# A helical minibinder for a Weeksellaceae DUF4468 protein

The target is a DUF4468 domain-containing protein from Weeksellaceae; the sequence used may be a single domain of it. The site spans strands and loops, combining aromatic and aliphatic side chains with several lysines and aspartates. All structures and outcomes here are computed, and none is measured.

Target sequence: MRKILLFACLSLFSGVALGQKFQLTSTGFVNADEPSKDYVVLEFPNQNQETIYKKVLVMLNKKYKSAKNVISSVEPETITINAISAKKIRRTGMHSFDNHYNITISFRDGKVKVDAPKFELTTYDYGKKQEMYLQGGFSLDGSSFGIFKKDGTIKIDKAVEDLNSFANEFVDDIKKADDKDEW

Starting binder: SQQQIEELRRQLREAMEREEERLRRLAEEAARSGGSEANEEAAEDAVMRVVNDFYPEAMSLERQIEALEAQQ

Predicted complex (target, then binder):
Amino acid sequence: MRKILLFACLSLFSGVALGQKFQLTSTGFVNADEPSKDYVVLEFPNQNQETIYKKVLVMLNKKYKSAKNVISSVEPETITINAISAKKIRRTGMHSFDNHYNITISFRDGKVKVDAPKFELTTYDYGKKQEMYLQGGFSLDGSSFGIFKKDGTIKIDKAVEDLNSFANEFVDDIKKADDKDEW
Amino acid sequence: SQQQIEELRRQLREAMEREEERLRRLAEEAARSGGSEANEEAAEDAVMRVVNDFYPEAMSLERQIEALEAQQ
């Protein structure tokens, strides 16, 4: 019965009930509704590749103050973001890490693909380098910890929360690039 | 003043030395306990508690130093 219901619901709700958003796992970000995919696809209906590329690039130039250092591209096919968000990813309520991230955005007629963000989490607070990485391992000198345990369960829940917000706020910003100026 | 900054830096170094000593003791305990998976997880938890307990003190000192440096 569950398989029959899922089959019927899938045919009825295809493309309507599924959001395009990321979910962090012990191996990285995946599509929350299609975990075998490490990307999301956003629809930009009735717009060609070049139009979508220019809208997204305009939005990204507004988003990043130092766009020349952050944005690189192969027009009109791809945009790559290399950026740092200072003190955005918490280990605890008081311990925040810089997010050094890389995101690739690809364009085709009618759609945008956003690849799973890559990230490195560091801080140099009080002169001590500290890191968080995805899974397992730690240093006995207390400088490095995994966000997930070896068994794939969450160790540092605030980092998971903040990384998910980071990834999905970026996706939402891309979606909003489709909004026309209504001035 | 510069004297206040130097005193705060001394306090920060002392706090870091206390953290390092606690971590050294945990590393010695881990070496004596052997390498089972359960012992490794317990050691990680203990190390994380030490770091998390000390972080607020270290950051408070760092923020005070930064505030004084900005006044110069």
């Amino acid at each position: 019965m569950r398989k029959i219901l899922l089959f019927a619901c899938l045919s009825l709700f295809s493309g309507v009930a599924l959001g395009q958003k990321f979910q962090l796992t012990s191996t990285g970000f995946v599509n929350a509704d299609e975990p075998s995919k490490d990307y999301v696809v956003l629809e930009f209906p009735n717009q060609n590749q070049e139009t979508i590329y220019k809208k997204v690039l305009v939005m990204l130039n507004k988003k990043y103050k130092s766009a020349k250092n952050v944005i690189s591209s192969v027009e009109p096919e791809t945009i790559t973001i290399n950026a740092i968000s200072a003190k955005k990813i918490r280990r605890t309520g008081m311990h925040s890490f810089d997010n050094h991230y890389n995101i690739t955005i690809s364009f085709r007629d009618g759609k945008v693909k956003v690849d799973a963000p890559k990230f490195e989490l560091t801080t140099y607070d009080y002169g001590k380098k500290q890191e968080m990485y995805l899974q397992g391992g730690f240093s006995l000198d207390g400088s490095s910890f995994g966000i997930f345990k070896k068994d794939g369960t969450i160790k540092i829940d605030k980092a998971v929360e903040d990384l998910n917000s980071f990834a999905n706020e970026f996706v939402d910003d891309i979606k909003k690039a489709d909004d026309k100026d209504e001035w | 003043s510069q004297q206040q900054i130097e005193e705060l830096r001394r306090q920060l170094r002392e706090a870091m030395e206390r953290e390092e000593e606690r971590l050294r003791r945990l590393a010695e305990e881990a070496a004596r306990s052997g390498g089972s998976e359960a012992n490794e997880e317990a050691a990680e938890d203990a190390v994380m508690r030490v770091v998390n307990d000390f972080y607020p003190e270290a950051m408070s000192l760092e923020r005070q130093i930064e505030a004084l440096e900005a006044q110069q």

The binder has 72 residues, and every residue numbered higher belongs to the target. Helix 1 initially touches target Y126, K128, L140 and D141, while helix 2 runs from K150 past F145 to M94 and Y126. Each round is compared with the parent, the best design so far.

## The helix 2 face

Round 1 tests Y55->Q/E62->L. Binder Y55 packs against target M94, H95, D125 and Y126 and hydrogen-bonds to D125; E62 rests on Y126. With these changes, the complex is predicted to be less stable, and the parent stays. L62 still touches Y126, but Q55 contacts only H95, and the L12–Y126 contact and N52–H95 hydrogen bond disappear. Glutamine probably cannot cover the surface that the aromatic ring does.

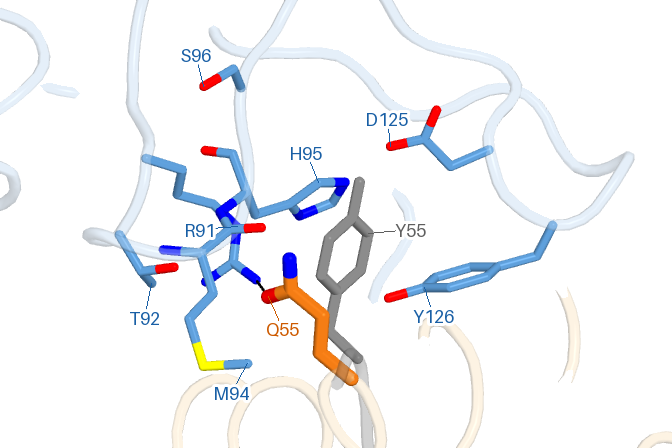
Y55->Q near target M94, H95, D125 and Y126, with the old side chain gray, the new one orange and target residues blue. These views use one predicted model apiece and draw its polar contacts as dashes; a bond that most other predictions lack is treated as absent in the text.

Round 2 tests E41->R/N52->F/E62->M. E41 forms a salt bridge with target K149, N52 hydrogen-bonds to H95, and E62 touches Y126. Incorporating the set is expected to reduce affinity sharply, so it is dropped. No reliable binding mode emerges. An arginine facing a lysine and a lost hydrogen bond are both plausible causes.

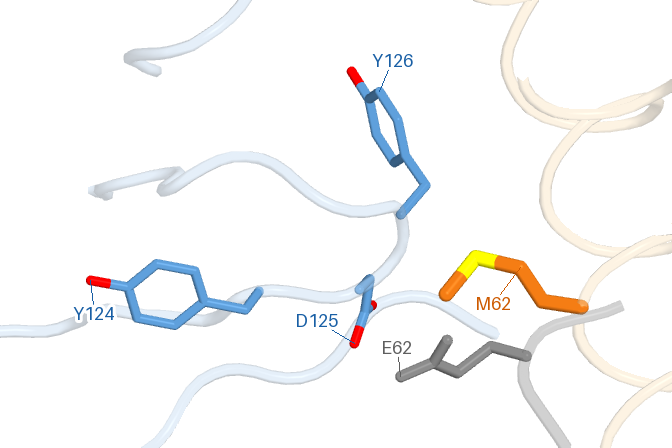
E62->M beside target Y124, D125 and Y126.

Round 3 tests A43->I/V51->D. A43 grazes target F138, while V51 sits against G142 and F145. In the model, the pair probably impairs binding severely, and it is discarded. The binder's placement becomes uncertain, perhaps because a carboxylate is costly to bury against F145.

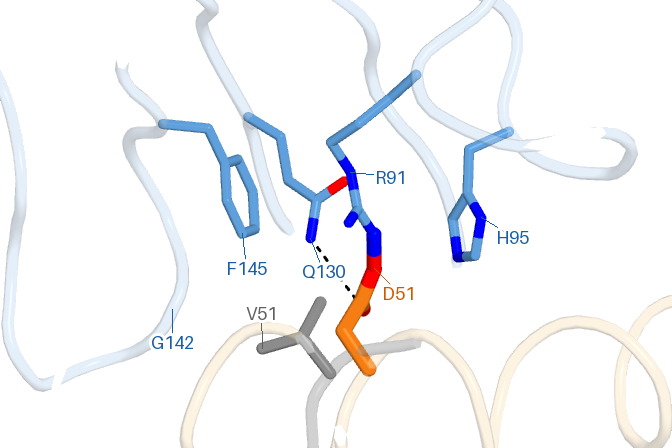
V51->D near target R91, G142 and F145.

Round 4 tests E40->W/E44->I/Y55->L. E40 pairs with target K150, E44 lies against F138, F145 and K155, and Y55 spans the patch around H95 and Y126. With these changes, the binder is predicted to bind far less tightly, and the parent stands. There is no dependable pose to inspect, though losing the tyrosine ring may again contribute.

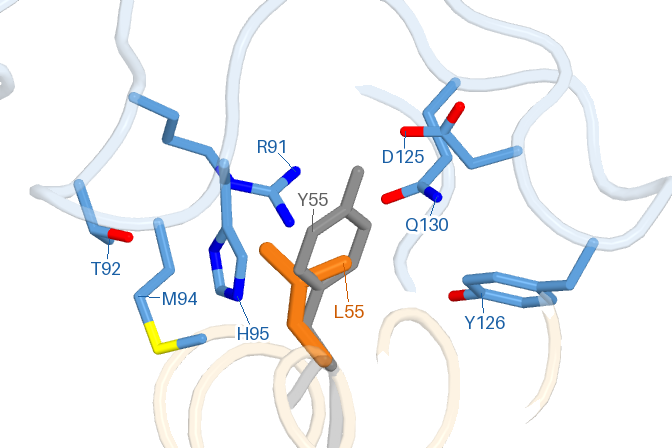
Y55->L near target M94, H95, D125 and Y126, with the variant laid onto the parent's pose.

## Both helices and the loops around Y126 and D141

Round 5 tests M16->W/L23->R on helix 1, where M16 touches target Y126 and L23 touches D141. Checked in silico, the pair looks like a major downgrade and is not kept. The complex is left unresolved. Tryptophan may crowd Y126, or arginine may sit poorly near K128 despite the adjacent aspartate.

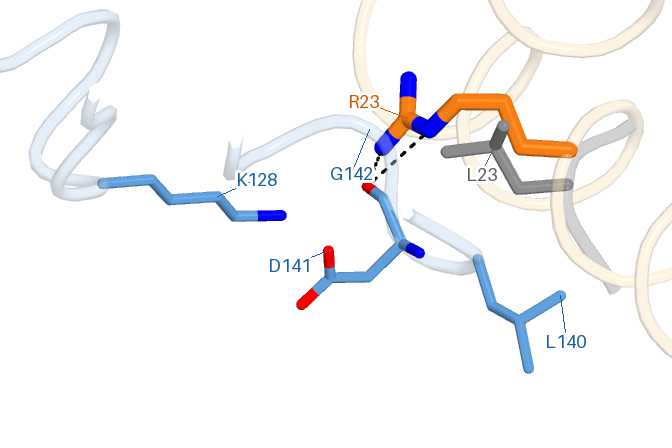
L23->R among target K128, L140, D141 and G142.

Round 6 tests L12->F/E44->Y/P56->V. L12 contacts target Y126, E44 contacts F138, F145 and K155, and P56 contacts M94. Assuming the binder acquires all three, the modelled complex is much less stable, so the parent remains. No clear docking position results. Two new rings could overfill the interface, and replacing proline could alter the shape of helix 2.

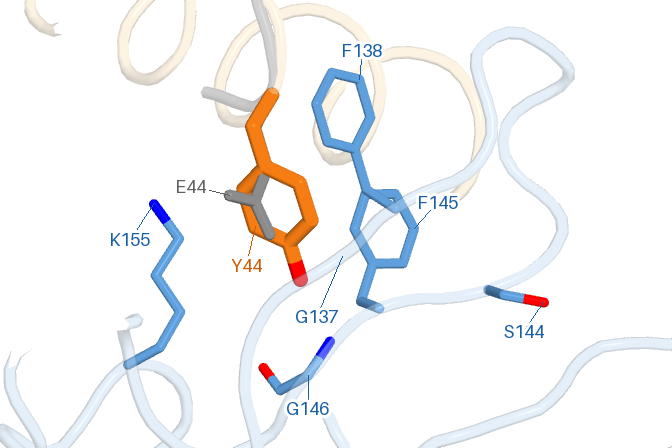
E44->Y near target F138, F145 and K155, with the variant laid onto the parent's pose.

Round 7 tests L23->H/M59->I. L23 lies against target D141, and M59 against D125 and Y126. The prediction is that this pair probably impairs binding greatly, and it is set aside. The model yields no trustworthy contacts to explain why.

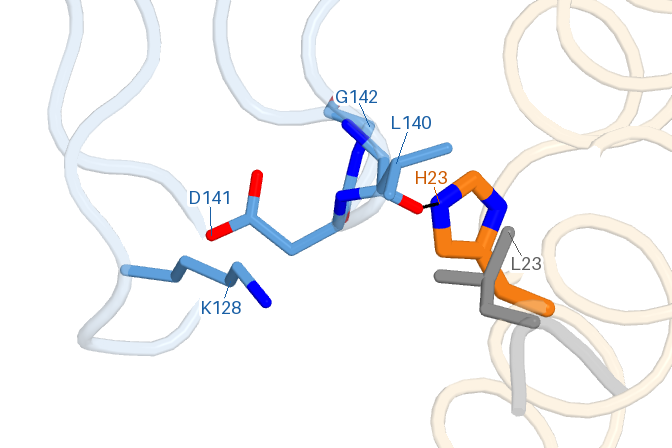
L23->H beside target K128, L140, D141 and G142.

Round 8 tests L23->W/V51->Y/Y55->I. L23 meets target D141, V51 meets G142 and F145, and Y55 covers M94, H95, D125 and Y126. With this set, the binder appears in the model to bind much less tightly, and the parent is retained. The pose is undetermined. Tyrosine may be too large for the space at 51, and isoleucine too small for that at 55.

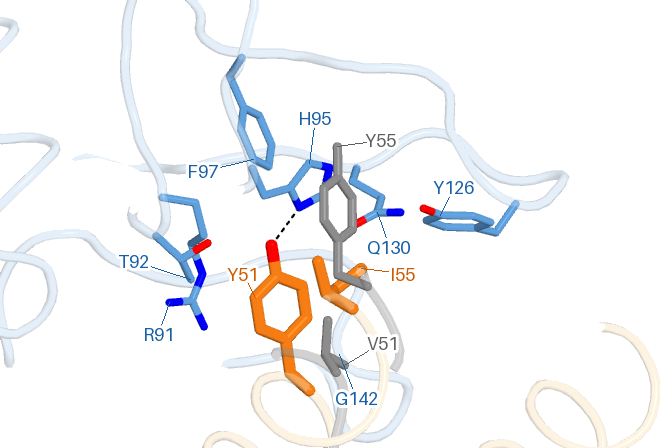
V51->Y/Y55->I near target R91, H95, Y126 and G142.

Round 9 tests L12->I/E44->N/E62->D. L12 and E62 both touch target Y126, while E44 reaches F138, F145 and K155. Computationally, this looks like a steep downgrade, and it goes no further. No convincing complex forms. All three replacements favor helices less than the originals, which might matter, as might the lost charge near K155.

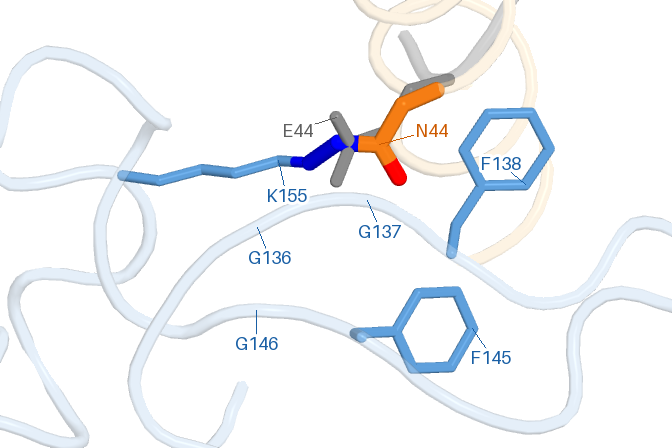
E44->N near target F138, F145 and K155.

## The flanks and the lysine-rich edge

Round 10 tests M59->L alone, at a residue that packs on target D125 and Y126. With leucine there, the complex is predicted to be about as stable as before, and the parent is unchanged. L59 makes no persistent target contact, and the E44–F145 contact and N52–H95 hydrogen bond lapse. The methionine's packing therefore seems dispensable.

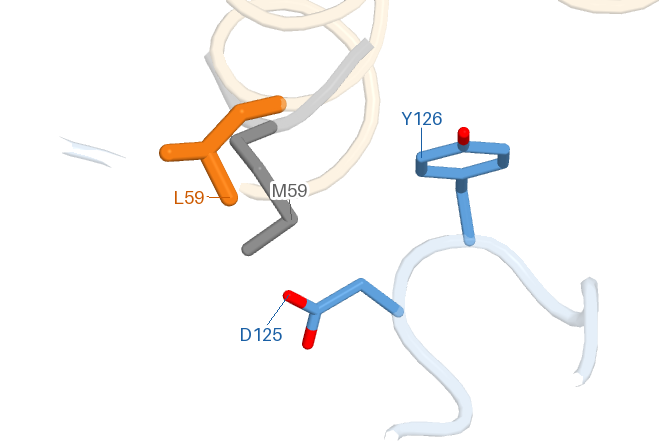
M59->L beside target D125 and Y126.

Round 11 tests E40->A, which removes the side chain paired with target K150. Incorporating it is predicted to boost affinity, and the variant becomes the parent. A40 has no lasting contact. V47 gains target L140, while E44 and V47 leave F145 and M48 leaves I156. These contacts do not readily explain the gain, but an exposed salt bridge may be worth little, and alanine suits a helix.

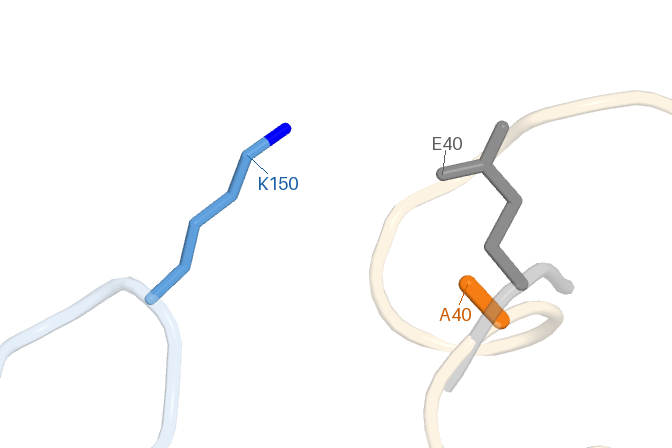
E40->A opposite target K150.

Round 12 tests R9->Q/M48->D/M59->Q. R9 has no regular target contact, M48 packs on target F145, and M59 on D125 and Y126. By the calculation, the set probably improves binding, and all three changes carry forward. Q9 stays clear of the target, D48 forms salt bridges with R91 and K155, and Q59 hydrogen-bonds to the M94 backbone. E44 also pairs with K155, and Y55 gains hydrogen bonds to H95 and Q130, although the L23–D141, D45–K155 and E62–Y126 backbone interactions are lost. An acid between two basic residues is an attractive explanation, but no variant isolates it.

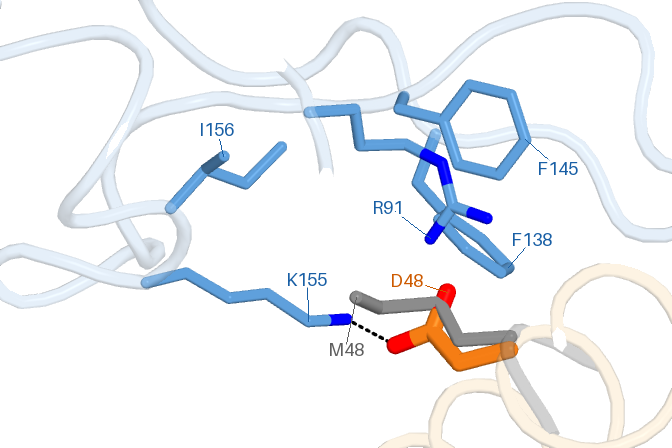
M48->D among target R91, F138, F145 and K155.

## The aromatic patches and K128

Round 13 tests L12->W/E44->V/V47->T. L12 touches target Y126, E44 packs on F138 and pairs with K155, and V47 packs on F138 and L140. With these changes, the binder is modelled as binding far less tightly, so they are dropped. It adopts a different pose: W12 reaches M94, H95 and Y126, V44 keeps F138 without the salt bridge, and T47 only brushes F138. The bulky indole may displace the binder while threonine weakens its nonpolar hold.

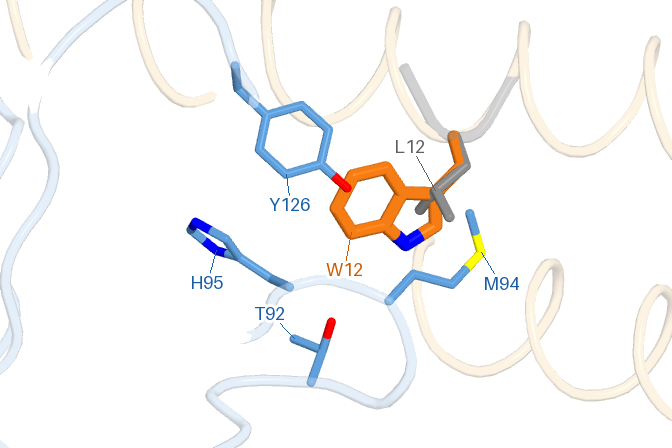
L12->W near target T92, M94, H95 and Y126, with the parent laid onto the variant's pose.

Round 14 tests V51->Y/P56->K/E62->L. V51 contacts target F145, P56 contacts M94, and E62 both packs on and hydrogen-bonds to Y126. Checked in silico, the set looks like a large downgrade and is not adopted. The binder finds no well-defined position. As in round 8, crowding at 51 is a possible cause, though the other changes could contribute.

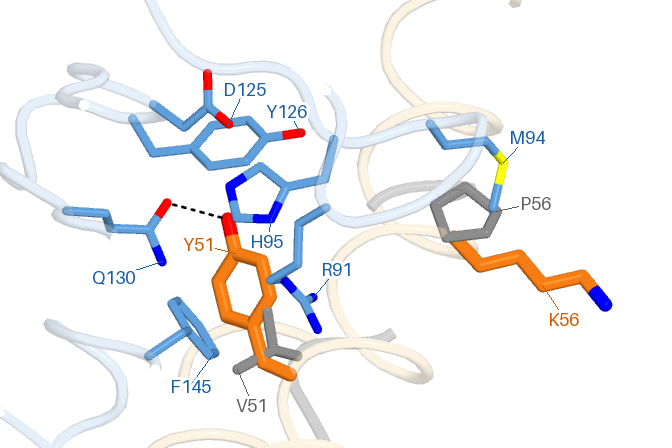
V51->Y/P56->K near target R91, M94, H95 and F145.

Round 15 tests E19->R/L23->F. E19 forms a salt bridge with target K128, and L23 now only skims L140, D141 and G142. Assuming the binder acquires both, the complex is expected to be more stable, and this variant becomes the parent. R19 hydrogen-bonds to the Y126 backbone and lies along K128, while F23 packs on K128, D141 and G142. Binder E20 takes over the K128 salt bridge and D45 regains K155, though Y55 loses D125. The phenyl ring plausibly fills a gap that leucine leaves open. Arginine, histidine and tryptophan at 23 fare poorly in earlier rounds, but always with other changes and on a different parent.

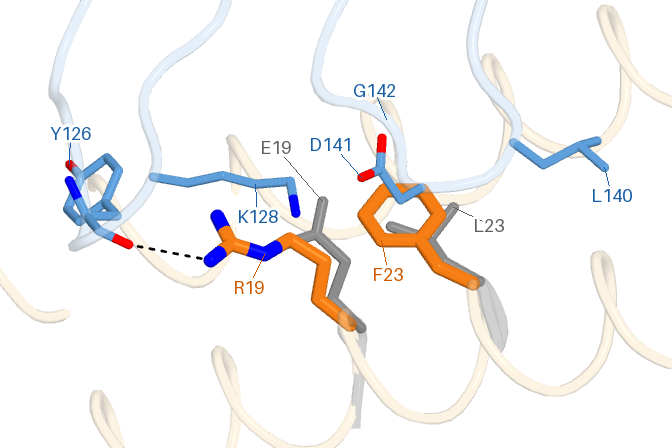
E19->R/L23->F beside target Y126, K128, D141 and G142.

Round 16 tests E44->D, shortening a side chain that rests on target F138. Incorporating it is predicted to leave affinity essentially unaltered, so E44 stays. D44 keeps F138 and pairs with K155, but the D45–K155 salt bridge and E20's packing on K128 are lost. Neighboring acids seem to trade the same lysine without net benefit.

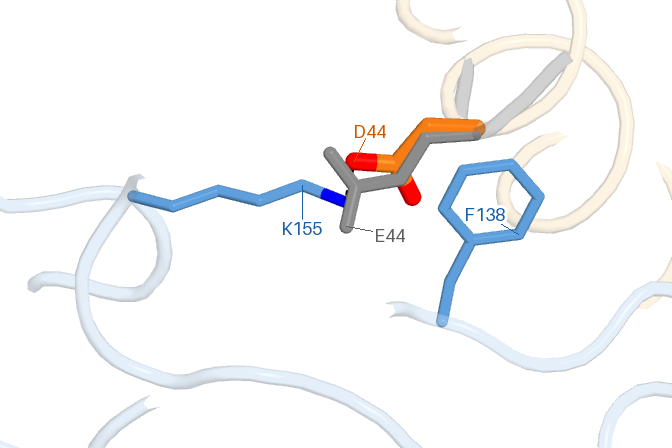
E44->D beside target F138 and K155.

Round 17 tests A27->R/V47->F/A58->M. A27 touches target L140, V47 touches F138 and L140, and A58 touches Y126. In the model, the set probably impairs binding drastically, and the parent holds. No credible arrangement is found. Each change enlarges a small residue already against the target, so crowding is a likely cause.

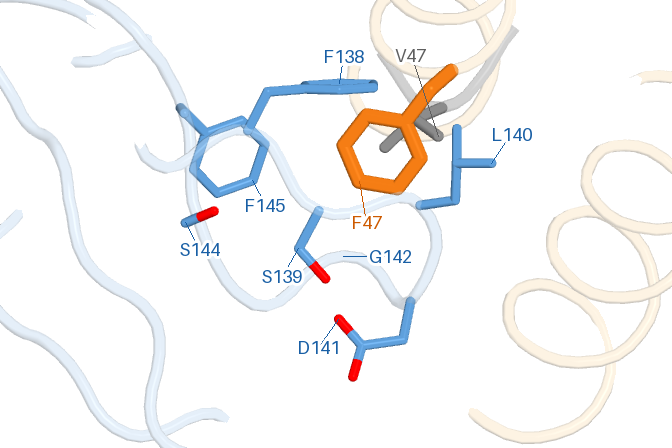
V47->F near target F138, L140 and F145.

## The resulting interface

The best design comes from round 15 and carries R9->Q/E19->R/L23->F/E40->A/M48->D/M59->Q. It is predicted to bind far better than the starting binder, with a confidently modelled interface.

Final binder: SQQQIEELQRQLREAMERREERFRRLAEEAARSGGSEANAEAAEDAVDRVVNDFYPEAQSLERQIEALEAQQ

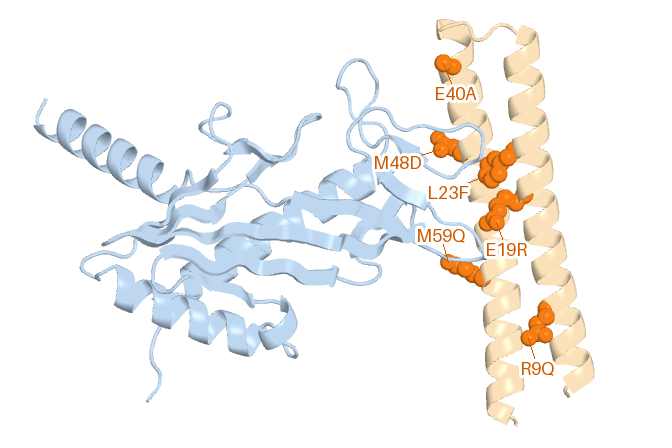
The whole final complex, with the target pale blue, the binder pale orange and side chains that differ from the start as orange spheres.

The predictions favor enclosing target Y126 with binder L12, M16, F54, Y55, A58 and E62, with tyrosine at 55 also covering M94 and H95. They favor compact nonpolar residues at 27, 47 and 51, against target L140, F138 and F145, and phenylalanine at 23, together with R19, beside K128.

The preferred polar pattern places an acid at 48 between target R91 and K155, supported by D45, with E20 facing K128 and E37 facing K150. N52 and Q59 supply hydrogen bonds to R91 and the M94 backbone. Either acid serves at 44, and alanine is preferred to glutamate at 40.

The predictions disfavor replacing Y55, putting bulk or charge at 51, removing the acid at 44, and enlarging residues that already fit closely, such as L12, A27, V47 and A58. These cautions come from combined changes, so they are less certain for any single position.